# Nanobody mutations at a strand of elongation factor P

A glutamate in a strand of elongation factor P, from the Microgenomates group, lay at the centre of the site studied here, hydrogen-bonded to the CDR3 loop of a nanobody. All structures and changes in binding were computed, and none was measured in the laboratory.

Target sequence: MEKTKATQLKKGNILQLDGAVWVVVSSERNFRGRGAGSVTIKMRNVKTGASVSRNYRSDELFELMQTQTLPLQYLYKTGESLFFMNPLDYEQYELAAELVGDLAKYLKEEQTVHVMMYENTPLSIIPPKSVRLKVTAAEDAVKGDTTGNAKKPVTLETGATIMAPLFIKPGEEIIVNAETGEYVERANN

Starting nanobody: EVQLVESGGGLVEAGGSLRLSCVASGLTLDDYIVAWFRQVPGQEREFVSHISMDGDKTYYADSVKGRFTISRDNAKNAMYLQMNELKPDDTAVYYCAAKLPSGYPRRVYSSMEFWGQGTQVTVSS

Folding the sequences together gives this model.
């Protein structure tokens, strides 16, 4: 059983607290002139998605939960859920779409995604740094409208729209930063 | 009352084919996560195949990929498993199973809500 001081909690740590499992979203130290100070911890209930922000003494101890990361195949999204499958035992995992957030716009079906697990419960996905996606629609560039960094909207195979250089055409594959949604480069085959 | 009823099992020689059906009543299969499983006595139930809720993606265990085809027929509230090039190792009781998506993080197949009674498939050498 691992215990950790409030000042040592980091984003992604998993706590068992008040009968529930929480993921630390952020921590912020509060300096005070009259003592040890405190830490404000923002955390999200892994099962419900509810967020709370609580203040703790710097030396308060927390029980950290052991987690593991599994590579799972992204299957599809429907309504409020994304579904993933373990390619080794074929078990399927459901994860609430609100916990995945905007990253879902850039996940390609059948892509391997790392999912953080507590025992057999999926907690969150580990964002990939970049994703390779096919452009399905883009308008032709207008000649003479090349001001260096000019960009145009393109539609990706996931349905998302991003801004990309004017030279990008339908049918091309590109690399997209999954965290920012920004064009990075053409994909090398 | 919700019921899933499998049919189409039987005895077949190696290399032969069978088509399994799973017909639902008391629920609309389109709204459910559905899959085929099989079980050999004394062993744990194993995944065979899954078809996505909108019907356009199919998934298979490696042991059956290329030989089995899952499909669905919304008008009949049914799903099917076409089993070709059957091998003695395919001998098992085959089950269809269904679960409503929960919207919450969880294991899916180990939490299936509805199961059929199963249909025996026996492949002779």
């Amino acid at each position: 059983m691992e215990k950790t001081k409030a000042t040592q909690l980091k984003k992604g740590n998993i706590l068992q607290l008040d009968g529930a499992v929480w993921v630390v979203v952020s921590s912020e130290r509060n300096f005070r002139g009259r003592g040890a100070g405190s830490v404000t911890i923002k955390m999200r209930n892994v099962k419900t998605g509810a967020s709370v922000s609580r203040n703790y003494r710097s030396d308060e101890l927390f029980e950290l939960m052991q987690t593991q990361t599994l590579p799972l195949q992204y299957l599809y999204k429907t309504g409020e859920s994304l579904f993933f499958m373990n390619p080794l035992d074929y078990e399927q995992y459901e994860l609430a779409a609100e916990l995945v957030g905007d990253l879902a716009k850039y996940l390609k079906e059948e892509q391997t995604v790392h999912v953080m697990m507590y025992e057999n419960t999926p907690l969150s996905i580990i964002p990939p740094k970049s994703v390779r996606l096919k452009v399905t629609a883009a308008e032709d560039a207008v000649k003479g409208d090349t001001t260096g960094n000019a960009k145009k909207p393109v539609t990706l195979e996931t349905g998302a729209t991003i801004m990309a250089p004017l030279f990008i055409k339908p049918g091309e594959e590109i690399i997209v930063n999954a965290e920012t949604g920004e064009y990075v480069e053409r994909a090398n085959n | 009352e919700v019921q899933l009823v499998e049919s189409g099992g039987g005895l077949v020689e190696a290399g032969g084919s069978l088509r399994l059906s799973c017909v639902a009543s008391g629920l609309t299969l389109d709204d459910y996560i559905v899959a085929w499983f099989r079980q050999v006595p004394g062993q744990e139930r194993e995944f065979v195949s899954h078809i996505s809720m909108d019907g356009d993606k199919t998934y298979y265990a490696d042991s059956v990929k290329g030989r089995f085809t899952i499909s669905r027929d919304n008008a009949k509230n049914a799903m099917y498993l076409q089993m070709n090039e059957l091998k003695p190792d395919d001998t098992a009781v085959y089950y269809c199973a269904a679960k409503l998506p929960s919207g919450y993080p969880r294991r899916v197949y180990s939490s299936m809500e509805f199961w059929g009674q199963g249909t025996q498939v026996t492949v002779s050498s």

Residues are numbered sequentially along each chain, not by an antibody scheme. The glutamate, E94, belonged to a target stretch beginning at Y90, along which CDR3 ran backbone to backbone. The binder's CDR2 lay against target L75 and Y76. Each candidate was made from, and compared with, the best design so far.

(1) Y59F/Y104G/R106Y probably impaired binding. In CDR2, F59 exchanged target M85 for Y76, while in CDR3, Y106 kept the backbone bond to target E94. Glycine removed a ring that had only grazed the target and may have loosened the loop, but the contacts gave no clear explanation.

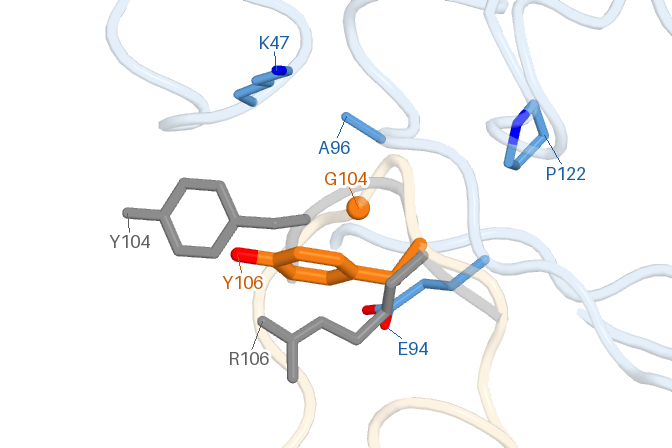
R106Y and Y104G near target K47, E94, A96 and P122, with old side chains gray, new ones orange and target residues blue. Only one of the repeated predictions is pictured each time, with dashes for its possible hydrogen bonds; the text counts only contacts that most of the models share.

(2) I33T/S102P/R107K was predicted to bind far more weakly than the starting design. No reliable pose emerged. Previously, binder I33 had rested on target F83, S102 had hydrogen-bonded to target E94, and R107 had formed a salt bridge with target E91. Disturbing any of these could have been responsible.

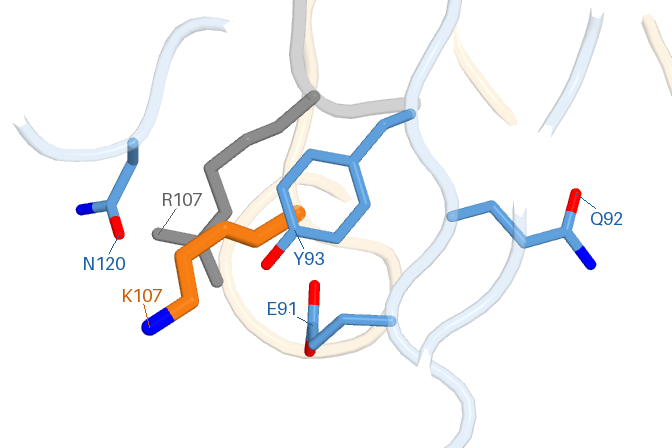
R107K beside target E91, Q92, Y93 and N120.

(3) S102V/Y109D/S110E was a probable impairment, and a large one. The binder could not be placed with confidence. Valine removed the hydroxyl that bonded to target E94, and aspartate replaced a ring lying across target Y90, E91 and Q92. The new carboxylates may also have repelled E91.

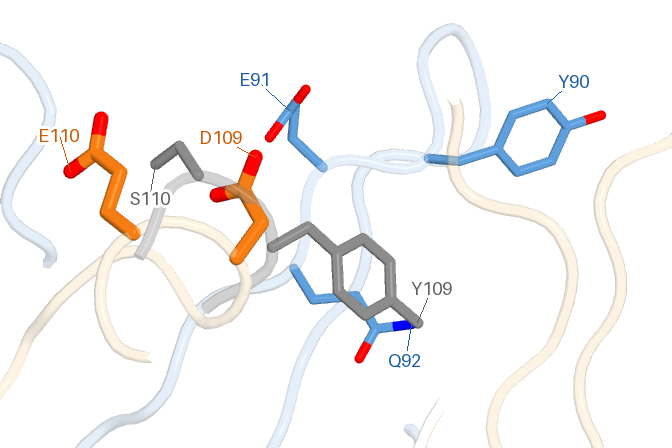
Y109D and S110E beside target Y90, E91 and Q92.

(4) S52T/P105N/Y109F rendered the binder more potent in the prediction and was carried forward. N105 kept proline's packing on target L95 and P122 and added hydrogen bonds to the target backbone at A96, P122 and L123. An amide can donate bonds that proline cannot, a plausible source of the gain, although the mutation was not isolated. T52 still met target Y76, and F109 preserved the ring's packing without the hydroxyl bond to target Q92.

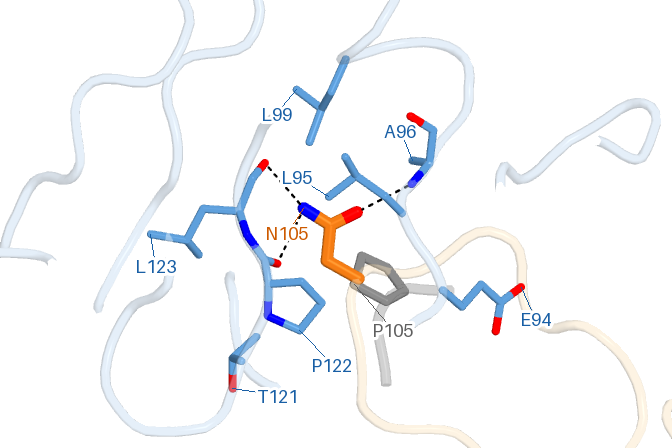
P105N among target L95, A96, P122 and L123.

(5) Y104G/N105F/V108I probably weakened binding. F105 found broader packing, including target Y93 and M117, but gave up the asparagine's side-chain bonds, and G104 lost the contact with target G49. I108 packed much as valine had. The added hydrophobic contact apparently did not repay the losses.

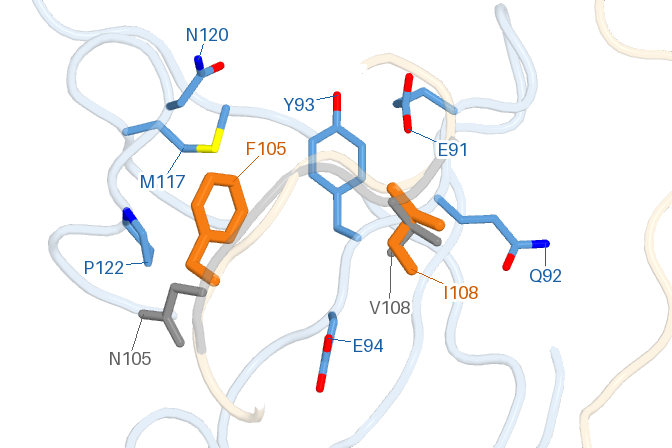
N105F and V108I with target Q92, Y93, E94, M117 and P122.

(6) I33L/T52S/F109M was expected to bind about as strongly as the best design so far, and was not kept. L33 and S52 retained their target partners, F83 and Y76. M109 lost target Y90 but held E91 and Q92, and new CDR2 contacts with target Y76 may have compensated.

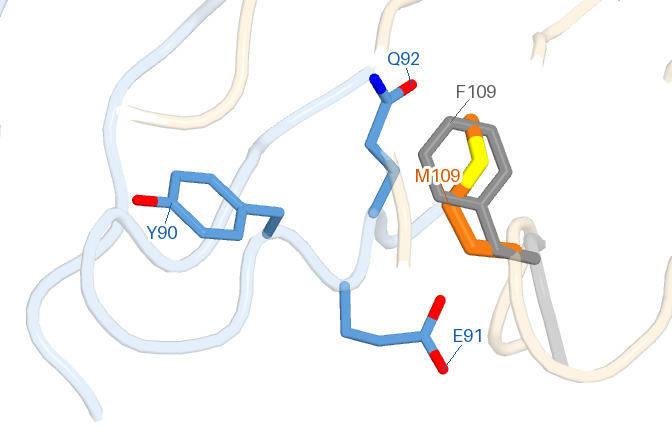
F109M beside target Y90, E91 and Q92.

(7) S102G/S110N amounted to a probable impairment. G102 kept its backbone bond to target E94 but had no hydroxyl to offer, and N110 lost serine's hydrogen bonds to target E91. Small hydroxyl side chains seemed to suit these glutamates, though the two losses could not be separated.

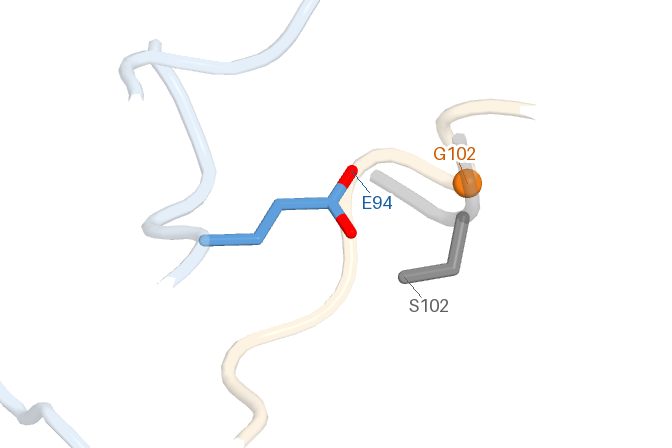
S102G beside target E94.

(8) Y59F/S102D/F109P left the binder far less potent by prediction. No dependable pose was found, so any explanation is inference. Aspartate would bring negative charge to target E94, while proline would remove both the ring and the backbone NH available to target E91. F59 lacked only the hydroxyl of a tyrosine that had rested on target L75.

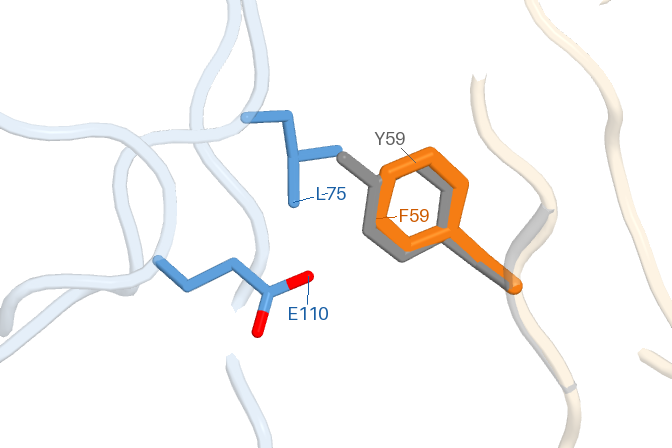
Y59F laid onto the earlier design's pose, near target L75 and E110.

(9) S102D/G103S/R106K probably impaired binding severely. D102 sat close to the like charge of target E94, suggesting that repulsion had replaced serine's side-chain bond. The backbone of S103 bonded to target R44 instead of S81 and E94, whereas K106 kept its backbone pairing with the strand.

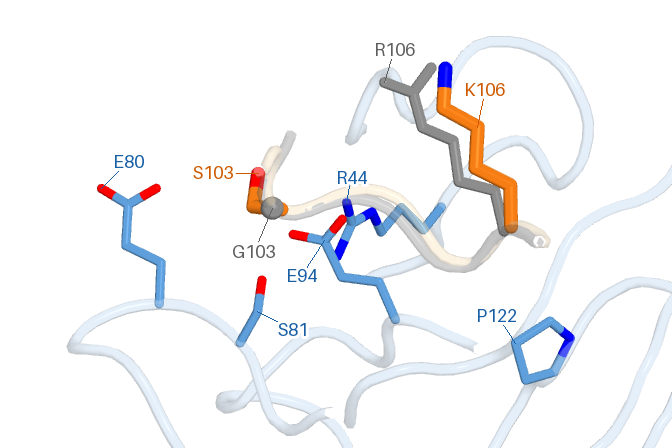
G103S and R106K with target R44, S81, E94 and P122.

(10) Y59P/N105Y was computed to bind far more weakly than the best design so far. Its placement was uncertain. Proline removed the ring against target L75 and may have distorted CDR2, while tyrosine was perhaps too bulky to reproduce asparagine's bonds around target P122.

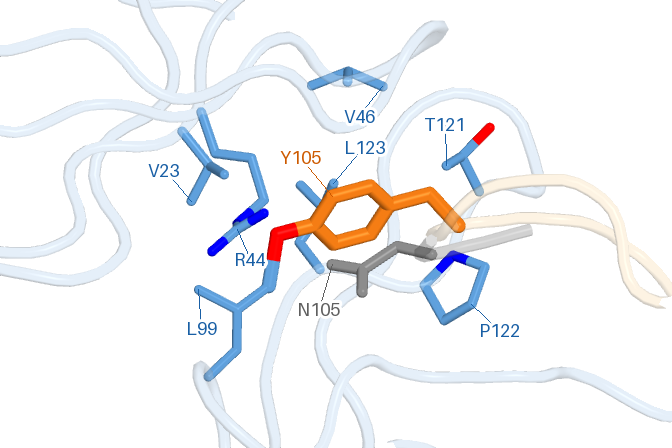
N105Y near target L99, T121, P122 and L123.

(11) M53L was probably neutral and was set aside. Leucine settled against target Y76, which methionine had only brushed. Elsewhere, binder Y59 gained contacts with target M85 and E110 as binder K57 lost its packing on target E109.

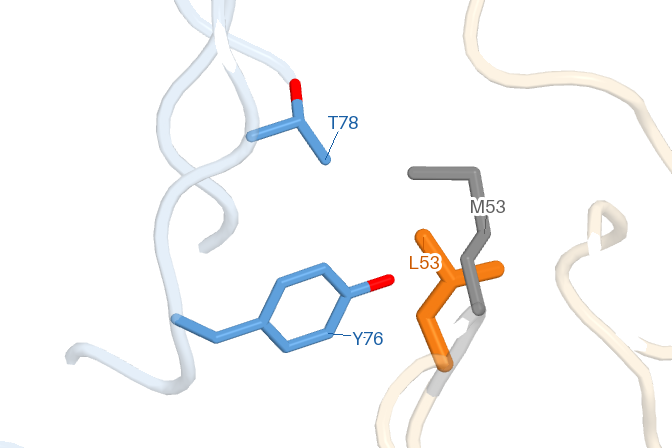
M53L beside target Y76 and T78.

(12) Y104W raised the binder's predicted potency and was carried forward. Tyrosine had rested only on target G49, whereas tryptophan also reached V23, R44, A96 and L99 and hydrogen-bonded to the backbone of V46. As the sole mutation it accounted for the gain, presumably because the larger indole filled a partly hydrophobic recess while supplying an NH donor.

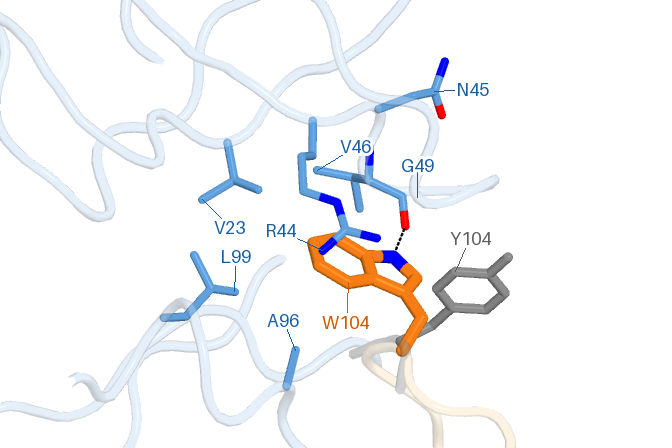
Y104W among target V23, R44, V46, G49, A96 and L99.

(13) M53L, now alongside W104, probably made no difference to binding and was not retained. Leucine again met target Y76, and binder R106 lost its bond to the backbone of target K47. Extra packing at this part of CDR2 appeared to be worth little.

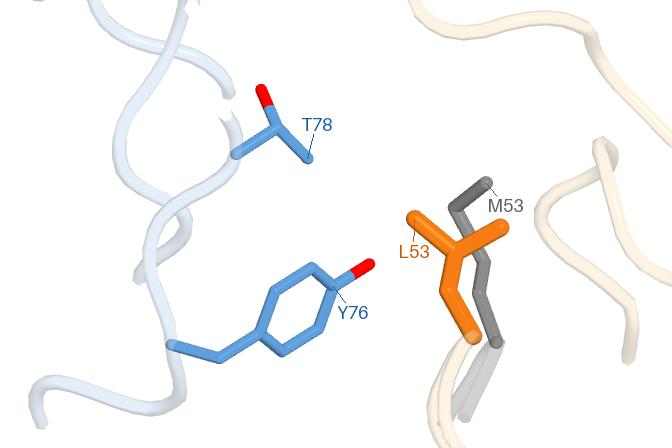
M53L with target Y76 and T78.

(14) W104V was predicted to bind more weakly than the best design so far. Valine lost all of tryptophan's packing and its bond to target V46, and merely grazed target E94. Hydrophobic character without reach seemed insufficient here.

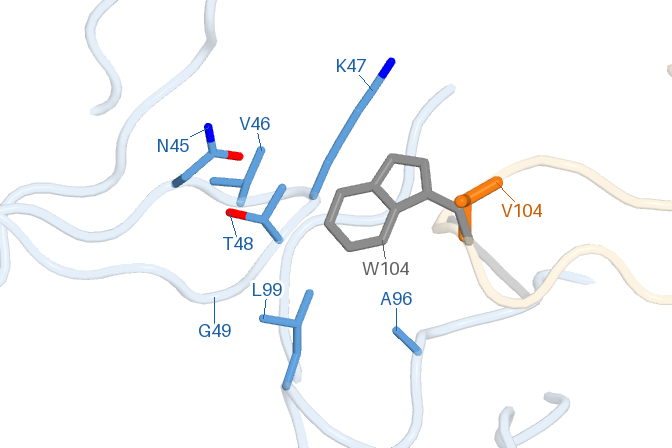
W104V near target V46, G49, A96 and L99.

(15) D54S/R106G was a probable improvement and was carried forward. G106 surrendered arginine's bond to target K47 but kept the backbone pairing with E94, and binder K57 gained a salt bridge to target E110. Binder position 54 made no lasting target contact before or after. Glycine may have eased the loop's turn, or removing aspartate may have favored CDR2's approach to an acidic surface; neither mutation was tested alone.

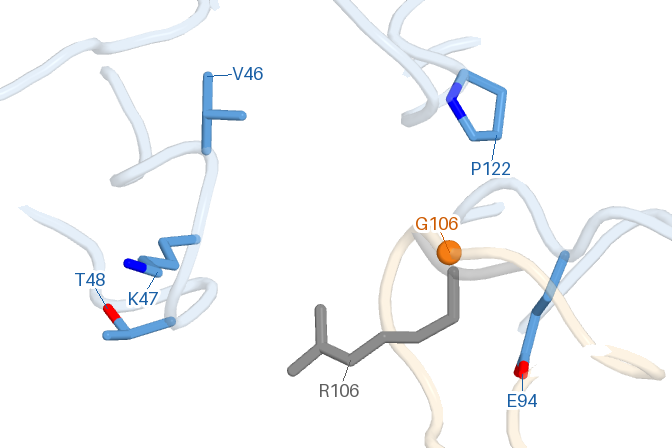
R106G near target V46, K47, E94 and P122.

(16) Y59I/V108R rendered the modelled binder far less potent. I59 kept its packing but lost the hydrogen bond to target E110. R108 gained bonds to target Y76 and Q92 yet left Y93, while binder P101 and F109 parted from target F83 and Y90, respectively. The long, charged side chain may have pried open a snug patch, although I59 could have shared the responsibility.

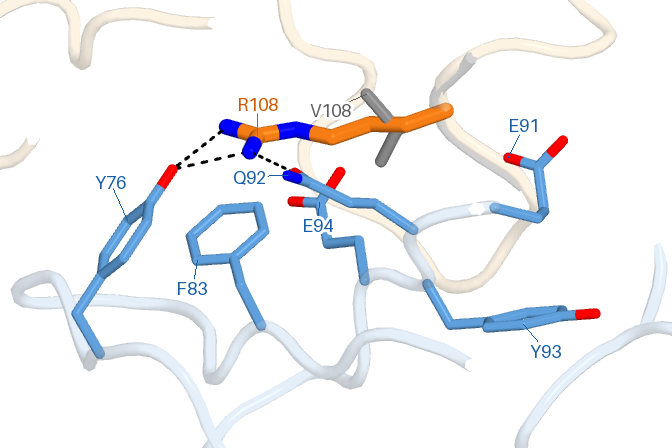
V108R among target Y76, F83, Q92 and Y93.

(17) I33L/G103N probably left binding unchanged and was not adopted. L33 still lay on target F83, and N103 kept the backbone bond to target E94 while reaching E80. The loss of the salt bridge between binder K57 and target E110 may have offset that contact.

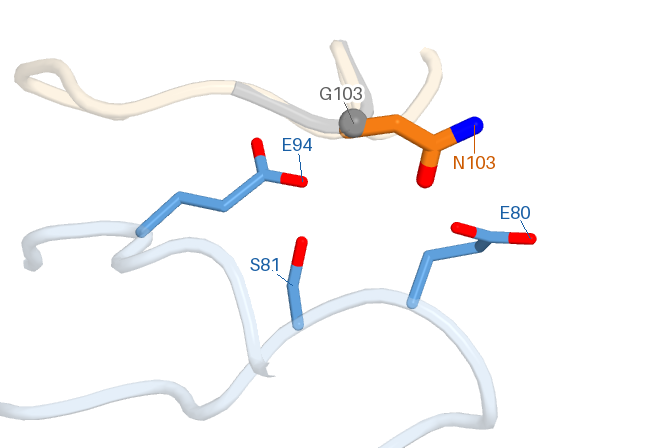
G103N beside target E80, S81 and E94.

The best design overall was candidate 15, which carried S52T/D54S/Y104W/P105N/R106G/Y109F. It was predicted to bind far better than the starting nanobody, with a confidently modelled interface.

Final sequence: EVQLVESGGGLVEAGGSLRLSCVASGLTLDDYIVAWFRQVPGQEREFVSHITMSGDKTYYADSVKGRFTISRDNAKNAMYLQMNELKPDDTAVYYCAAKLPSGWNGRVFSSMEFWGQGTQVTVSS

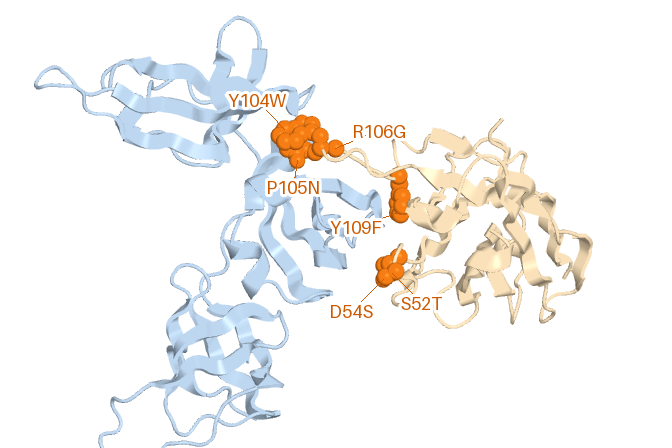
The final complex, with the target pale blue, the binder pale orange and side chains that differ from the start shown as orange spheres.

The predictions favored a CDR3 that paired its backbone with target Q92 and E94 and anchored itself with well-matched side chains. The clearest preference was for tryptophan at binder position 104, reaching toward target V23 and L99. Evidence from combined mutations also supported serines at binder positions 102 and 110 for the target's glutamates, asparagine at 105 for its backbone, a compact hydrophobic residue at 108, and phenylalanine or perhaps methionine at 109. Binder position 106 needed no side chain to hold its backbone bond, and positions 33 and 53 tolerated leucine. Binder Y59 seemed worth keeping against target L75, M85 and E110, though it was never changed alone. The predictions argued against small residues at binder position 104, aromatic rings at 105, arginine at 108, proline at 59, 102 or 109, and acidic side chains facing target E91 or E94.